# Editing an antibody Fv against ribosomal protein uL24

The starting design was an antibody Fv, modelled with both VH and VL against the bacterial large ribosomal subunit protein uL24. All structures and binding effects here were computed, not measured.

Target: MELRTGDRVKVVSGKDRGKESRVAHVYPGKNKVIVEGVATAKRHTKPRGQTMQGGIVDKDMPIDASNVMIVCPSCGPTRIGHQFDMDGRKRRVCVRCGGDL

Starting design: VH: DVQLQESGPSLVKPSQTLSLTCSVTGDSVRFGGWSWIRKFPGNRLEYMGYVNYKGDAYYNPSLKSRISITRDTSKNQYYLDLNSVTTEDTATYYCANVNLDYWGQGTLVTVSA VL: DIVLTQSPATLSVTPGNSVSLSCRASQSVEEYVHWYQQKSHESPRLLIKYASELESGIPSRFSGSGSGTDFTLSINSVETEDFGMYFCQQAKNGIPTFGGGTKLEIK

In silico complex, binder last:
Amino acid sequence: MELRTGDRVKVVSGKDRGKESRVAHVYPGKNKVIVEGVATAKRHTKPRGQTMQGGIVDKDMPIDASNVMIVCPSCGPTRIGHQFDMDGRKRRVCVRCGGDL
Amino acid sequence: DVQLQESGPSLVKPSQTLSLTCSVTGDSVRFGGWSWIRKFPGNRLEYMGYVNYKGDAYYNPSLKSRISITRDTSKNQYYLDLNSVTTEDTATYYCANVNLDYWGQGTLVTVSA
Amino acid sequence: DIVLTQSPATLSVTPGNSVSLSCRASQSVEEYVHWYQQKSHESPRLLIKYASELESGIPSRFSGSGSGTDFTLSINSVETEDFGMYFCQQAKNGIPTFGGGTKLEIK
């Protein structure tokens, strides 16, 4: 999983195609992400305790990471490449321009 | 800390080639992407082009026949060559990373007979 | 080419007042607009990414809004250090282009 929480992404497939937002959560083992405001579903909640009522809430559901592209500041939606910095640490870069992601 | 510094002539005659150097410290030009931007008298900015980590260059179409951006990874420098200059090429020239969040201080180049 | 038109060309303001600077694109650039400040004798400084995202280290009196073709940079309670040039830049596709700039000056 190359995507990280906080990445700006564009949805490239499905009913939310074209939406851009931030990655809220990453599920690396399942190759899924939650993107804010994307794949929103209504979820019924059960009453809990004397002060809580059940109801319908909106919840952003996980989508497959292949359904989004990271957004490069310079190039827009792009693919993630990798380079090693002078300290040997791996960094994510735009495959087109080389800019940091 | 990434720092960029432009160097080169401040005066170039018409029809000559303007050649500038950007020296980079705090990162290697072998990584990332590196661009040239200029600001004309009257404060108009023009993106000129970039060279990426693969050594590929991409240029503003308005300059494509005259411009070359190259790098020397052993010196940690990258270069602008602009051929056949006219007085309309008088500008302050900046080097910057491709995401434009690190800029050099700029160097004024005057094209005059 | 995508043309960015900034207005007004010059904006005079008394420190403490708020201002809005306009950037209009010739075609939709979605949210791919960045804003820069350039003070006299300095290099451009990135202020806002993606129309509305404040760059780290930039005072919160700066904010951005807009999408598509119409974008606004707002400065709440202008300080004397804010005077200078402001540029918008599109990053949607092709070669980046800049607006013509707005000069913010003391009234």

Numbering runs sequentially along each chain. Binder residues carry VH or VL, and residues without that label belong to the target.

VH sat against the target's Q83 to D85 strand segment and its V95 to D100 loop, with CDR-H3 reaching P73 and S74. VL covered V71, P73 and P77 and met a charged patch, where VL E30, VL E31 and VL E53 formed salt bridges with K10, R8 and R22, respectively. Each mutant was made from, and compared with, the best design up to that point, the working design.

## VL E31S

The predicted outcome for VL E31S was a gain in binding over the starting design. This CDR-L1 glutamate had paired with the target's R8, but it also lay near the negatively charged E20. Serine hydrogen-bonded to both. A small, neutral hydroxyl probably suited this mixed patch because it engaged the arginine without repelling the glutamate. The edit was carried forward.

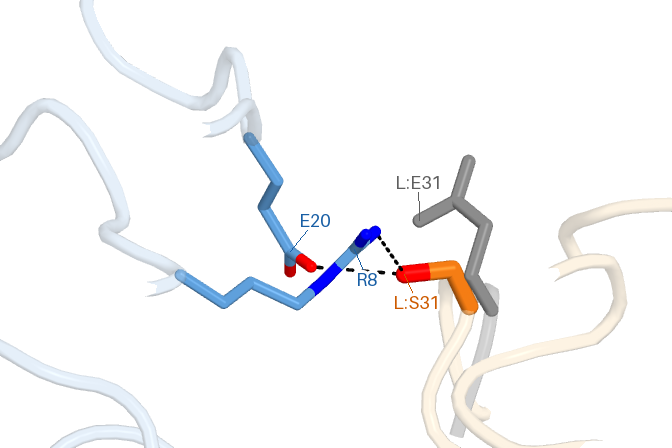
VL E31S beside target R8 and E20, with the old side chain gray, the new one orange and target residues blue. These views use one predicted model apiece and draw its polar contacts as dashes; the text counts only contacts that most of the models share.

## VL Y50A

With VL Y50A, modelled binding came out weaker than for the working design. The CDR-L2 tyrosine had rested against the target's R8, V71 and P73, whereas alanine reached only R8, and VL S31 lost its hydrogen bond to that arginine. Uncovering the nonpolar valine and proline was the likely cost. The tyrosine stayed.

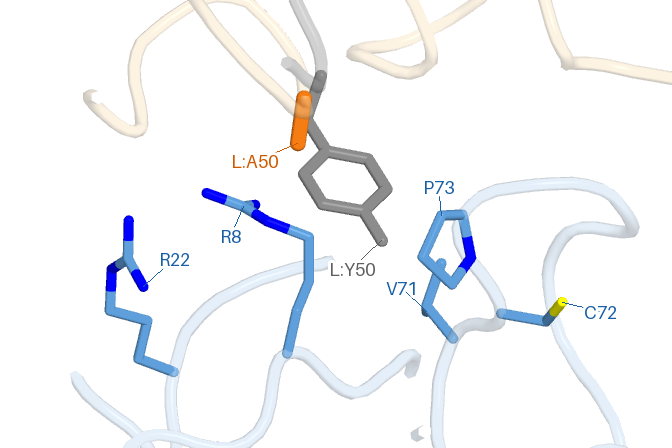
VL Y50A with target R8, R22, V71, C72 and P73.

## VL Y50W

In this model, VL Y50W appeared to leave the binder better at binding the target. Tryptophan met the same R8, V71 and P73 as tyrosine, while some VH contacts shifted. Taken with the alanine result, this suggested that the patch rewarded a broad ring able to cover more nonpolar surface. Tryptophan joined the working design.

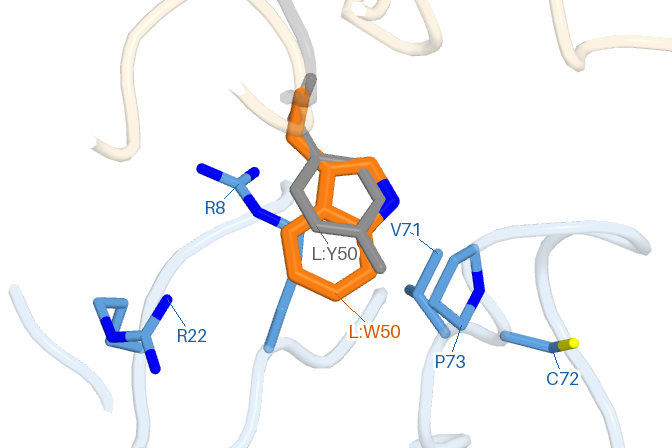
VL Y50W with target R8, R22, V71, C72 and P73.

## VH Y53N and VH N99H

Together, VH Y53N and VH N99H probably left the binder holding the target more tightly, by prediction. In CDR-H2, asparagine gave up the tyrosine's contacts with V95 and C97, stayed against Q83 and G98, and added a hydrogen bond to Q83. In CDR-H3, histidine preserved the contact with P73 and the hydrogen bonds to S74 and the D100 backbone, while also reaching G99. This mutant alone could not apportion the credit. Both edits were kept.

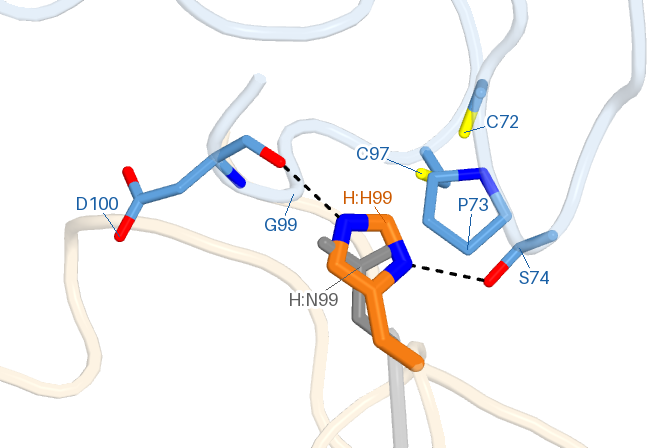
VH N99H with target P73, S74, G99 and D100.

## VH F31Q

Computationally, the binder carrying VH F31Q bound comparably to the working design. The CDR-H1 phenylalanine had lain across the target's Q83, F84, D85 and R91. Glutamine retained most of that contact and hydrogen-bonded to R91 and the F84 backbone. Polar bonds may have made up for the missing ring, but phenylalanine remained.

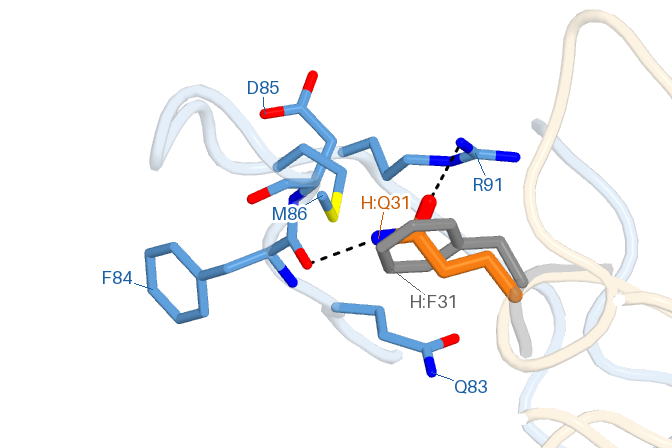
VH F31Q with target Q83, F84, D85, M86 and R91.

## VH G33H

As a variant of the working design, VH G33H was predicted to be a far weaker binder. This CDR-H1 glycine had only grazed the target's C97, G98 and G99. With histidine there, the model found no reliable placement for the binder. A bulky ring plausibly had no room so near the target loop, and the edit was dropped.

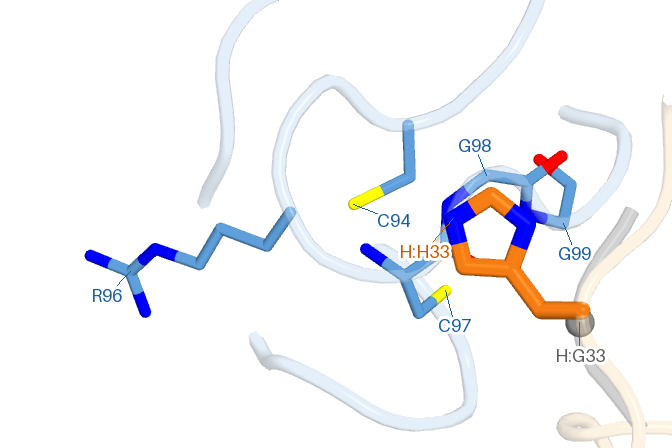
VH G33H laid onto the earlier design's pose, near target C97, G98 and G99.

## VL E30D

The computed outcome for VL E30D, set against the working design, was a wash. The CDR-L1 glutamate had formed a salt bridge with the target's K10 while sitting near E20. The shorter aspartate only brushed K10, so losing the bridge may have been offset by less repulsion from E20. Glutamate was retained.

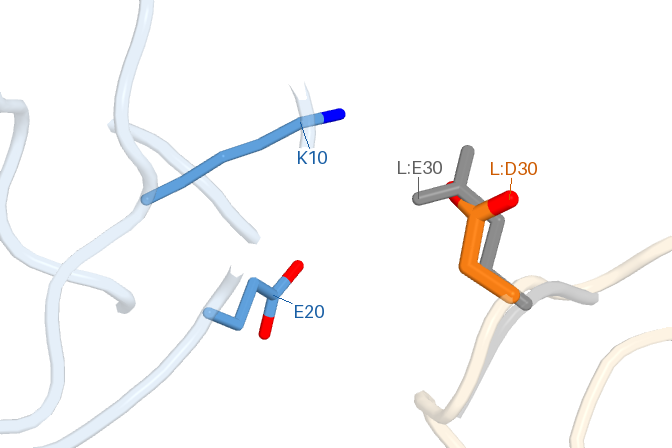
VL E30D with target K10 and E20.

## VL K92T

With VL K92T, predicted binding came out about equal to that of the working design. The CDR-L3 lysine had made no lasting contact, and threonine merely skimmed the target's S74 and C75. Small gains nearby, including VL A91 meeting S74, brought no clear benefit. The position seemed peripheral, and the edit was not adopted.

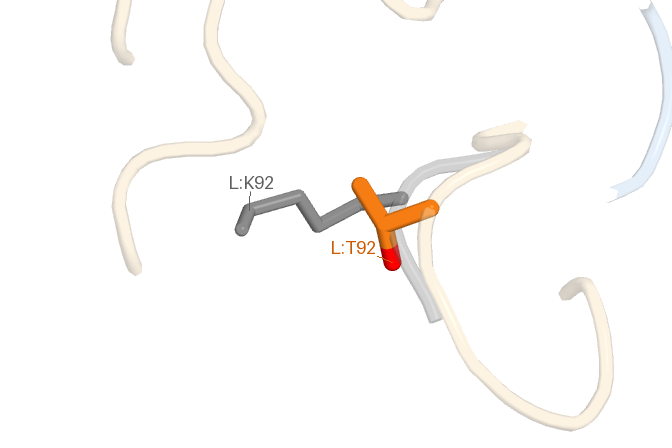
VL K92T, with no target residue close enough to be drawn.

## VH R30N

In this model, VH R30N appeared to leave the binder no better or worse at binding. Both arginine and asparagine hydrogen-bonded to the target's Q83 through their own backbone, which probably explained why this CDR-H1 side chain mattered so little. Arginine stayed.

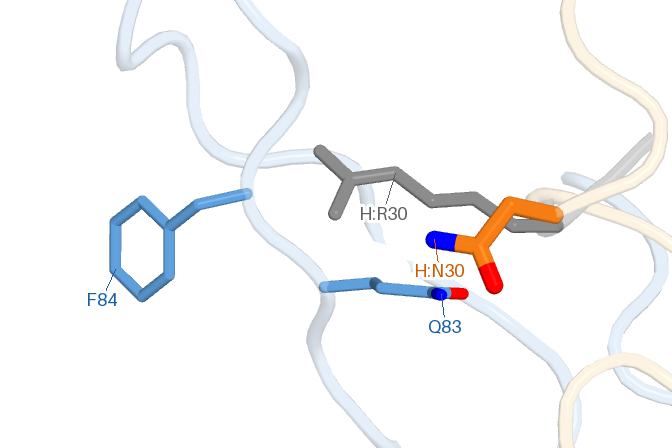
VH R30N with target Q83 and F84.

## VH F31W and VL E30Y

The pair VH F31W and VL E30Y was expected to leave the binder gripping the target less tightly. Tryptophan still leaned on Q83 and made a backbone hydrogen bond to R91, but lost the phenylalanine's packing against F84, D85 and R91. Tyrosine hardly reached K10, forfeiting the salt bridge, and VH G32 lost its backbone bond to G98. Either edit could have been responsible, and neither was kept.

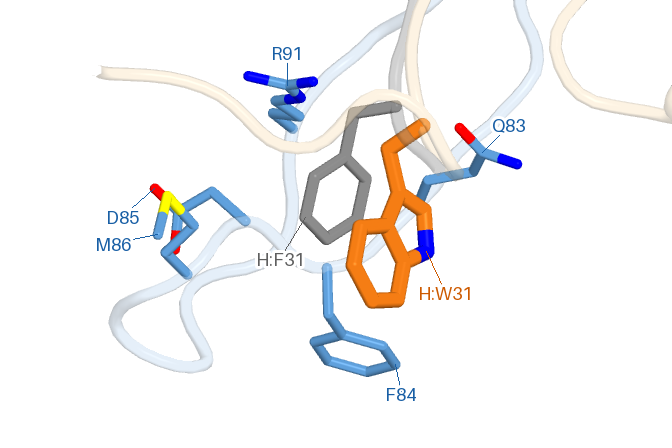
VH F31W with target Q83, F84, D85, M86 and R91.

## VH F31Y

Computationally, the binder carrying VH F31Y bound much like the working design. Tyrosine preserved the ring's contacts with Q83, F84, D85 and R91 and added hydrogen bonds to the backbone of F84 and M86. Such bonds may only have replaced ones to water. The working design was unchanged.

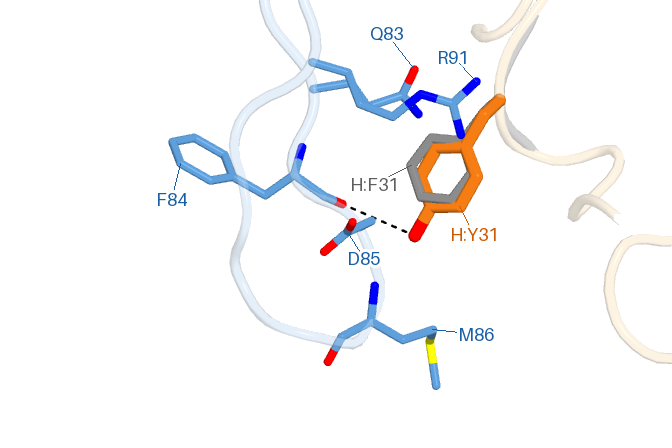
VH F31Y with target Q83, F84, D85, M86 and R91.

## VL E30D and VL Y32F

The mutant with VL E30D and VL Y32F was predicted to be about as effective a binder as the working design. This time aspartate held the bridge to K10, still close to E20. Phenylalanine, also in CDR-L1, lost the tyrosine's hydrogen bond to E20 but lay against E20, V71, G76 and P77. VL S31 picked up bonds to E20, perhaps compensating. The pair was set aside.

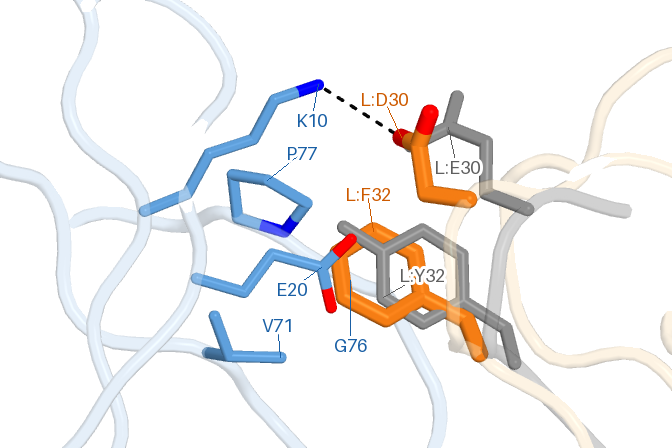
VL Y32F and VL E30D with target K10, E20, V71, G76 and P77.

## VL E53D

The modelled outcome for VL E53D was neither a gain nor a loss against the working design. Aspartate formed the same salt bridge from CDR-L2 to the target's R22 as glutamate had, presumably because the flexible arginine could reach either acid. Glutamate remained.

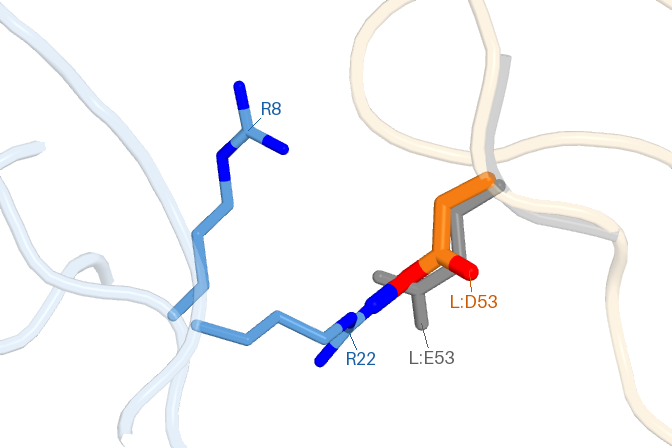
VL E53D with target R8 and R22.

## VH F31H

With VH F31H, computed binding came out about level with the working design. Histidine packed against only Q83 and R91 but, like glutamine, hydrogen-bonded to R91 and the F84 backbone. This partly polar surface again seemed to accept hydrogen bonds in exchange for packing. Phenylalanine stayed.

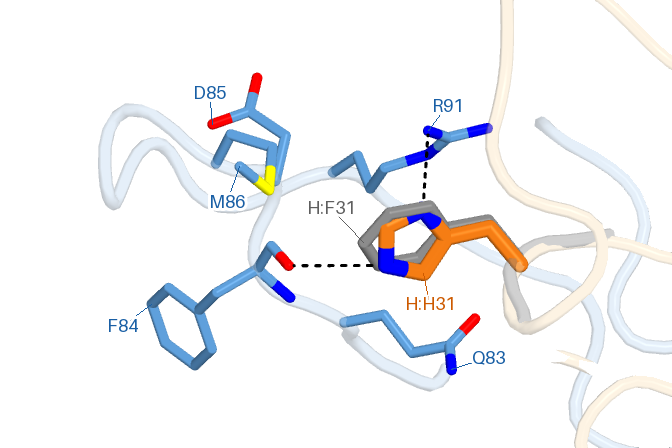
VH F31H with target Q83, F84, D85, M86 and R91.

## VH H99N

In this model, VH H99N appeared to leave the binder worse at binding. The edit restored the original asparagine while leaving VH N53 in place. Asparagine still bonded to S74 and the D100 backbone but no longer covered G99, and the backbone bonds from VH G32 to G98 and VH V98 to S74 disappeared. Histidine therefore contributed in its own right, perhaps by filling the space and steadying nearby loops, and it was retained.

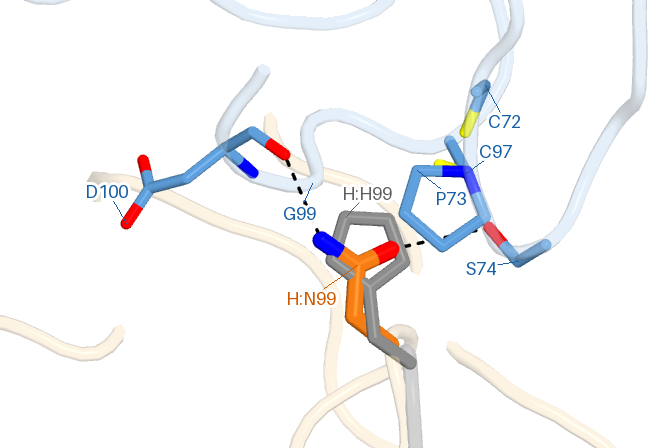
VH H99N with target P73, S74, G99 and D100.

## VL Y32F and VL K92T

By prediction, VL Y32F with VL K92T probably left the binder holding the target just as tightly. Phenylalanine again lost the hydrogen bond to E20, kept the ring contacts and added V71, while VL S31 bonded to E20. Threonine only grazed C75 and G76, where lysine had made no stable contact. The tyrosine hydroxyl looked dispensable, but neither edit was adopted.

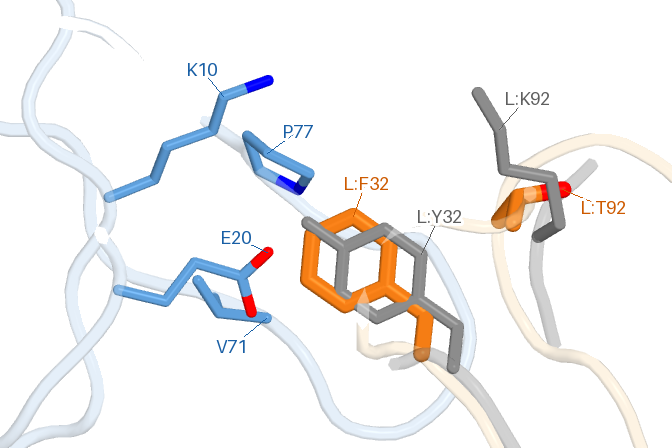
VL Y32F and VL K92T with target K10, E20, V71 and P77.

## VH R30G

Computationally, the binder carrying VH R30G bound on a par with the working design. Even without a side chain, the position kept its backbone hydrogen bond to the target's Q83, supporting the inference drawn from asparagine. The working design kept arginine.

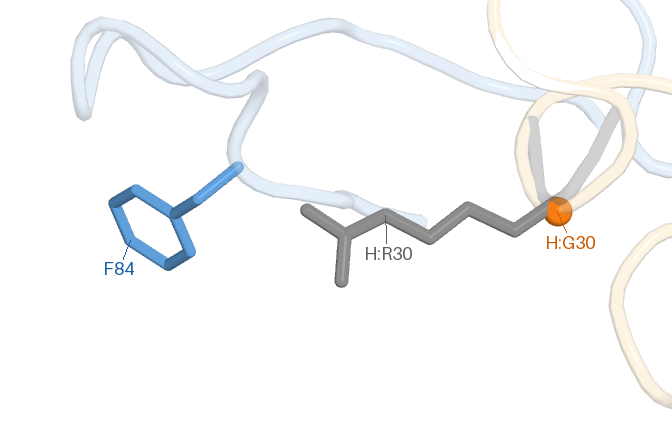
VH R30G near target F84.

## VH G32I and VL Y32E

As a variant of the working design, the mutant with VH G32I and VL Y32E was predicted to be a far weaker binder, with no dependable pose. The glycine had bonded backbone to backbone with G98, and the tyrosine had met E20 and P77. Isoleucine may have crowded the target loop, while glutamate may have repelled E20. The effects could not be separated, and both edits were discarded.

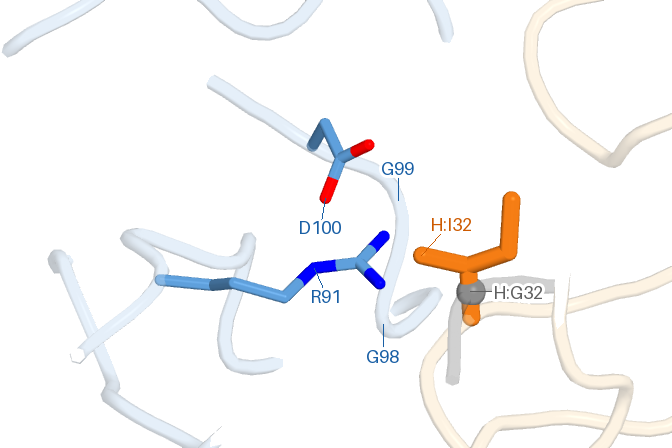
VH G32I laid onto the earlier design's pose, near target R91, G98, G99 and D100.

## What this target wanted

The best design carried VL E31S, VL Y50W, VH Y53N and VH N99H. Its predicted binding was far better than at the start, and its interface was modelled with confidence.

Final design: VH: DVQLQESGPSLVKPSQTLSLTCSVTGDSVRFGGWSWIRKFPGNRLEYMGYVNNKGDAYYNPSLKSRISITRDTSKNQYYLDLNSVTTEDTATYYCANVHLDYWGQGTLVTVSA VL: DIVLTQSPATLSVTPGNSVSLSCRASQSVESYVHWYQQKSHESPRLLIKWASELESGIPSRFSGSGSGTDFTLSINSVETEDFGMYFCQQAKNGIPTFGGGTKLEIK

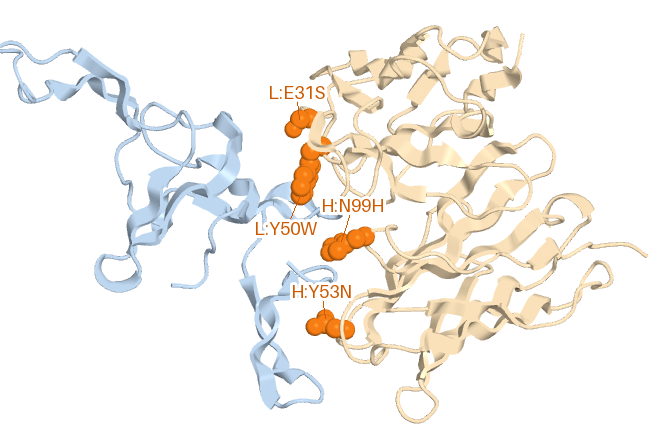
The whole final complex, with the target pale blue, the binder pale orange and side chains that differ from the start as orange spheres.

The predictions favored a broad aromatic at VL 50 over the target's R8, V71 and P73, and a small, neutral hydrogen-bonding residue at VL 31 between R8 and E20. They preferred histidine to asparagine at VH 99, against P73, S74, G99 and D100. Asparagine at VH 53 bonded to Q83, although its separate benefit was never established.

Other positions allowed more freedom. VH 31 accepted phenylalanine, tyrosine, histidine or glutamine, and VL 32 took tyrosine or phenylalanine. Either acid served at VL 30 and VL 53, while the side chains tried at VH 30 and VL 92 mattered little. VH D27, VH Y50, VH N52, VH V98 and VL H34 also supported the interface but were never varied.

The predictions argued against stripping the ring from VL 50 or adding bulk at VH 33. On the less certain evidence of paired edits, they also discouraged bulk at VH 32, an acid at VL 32, and tryptophan at VH 31 combined with tyrosine at VL 30. Above all, they favored covering the nonpolar patch, limiting negative charge near E20, and keeping glycine where CDR-H1 approached the target's C97 to G99 loop segment.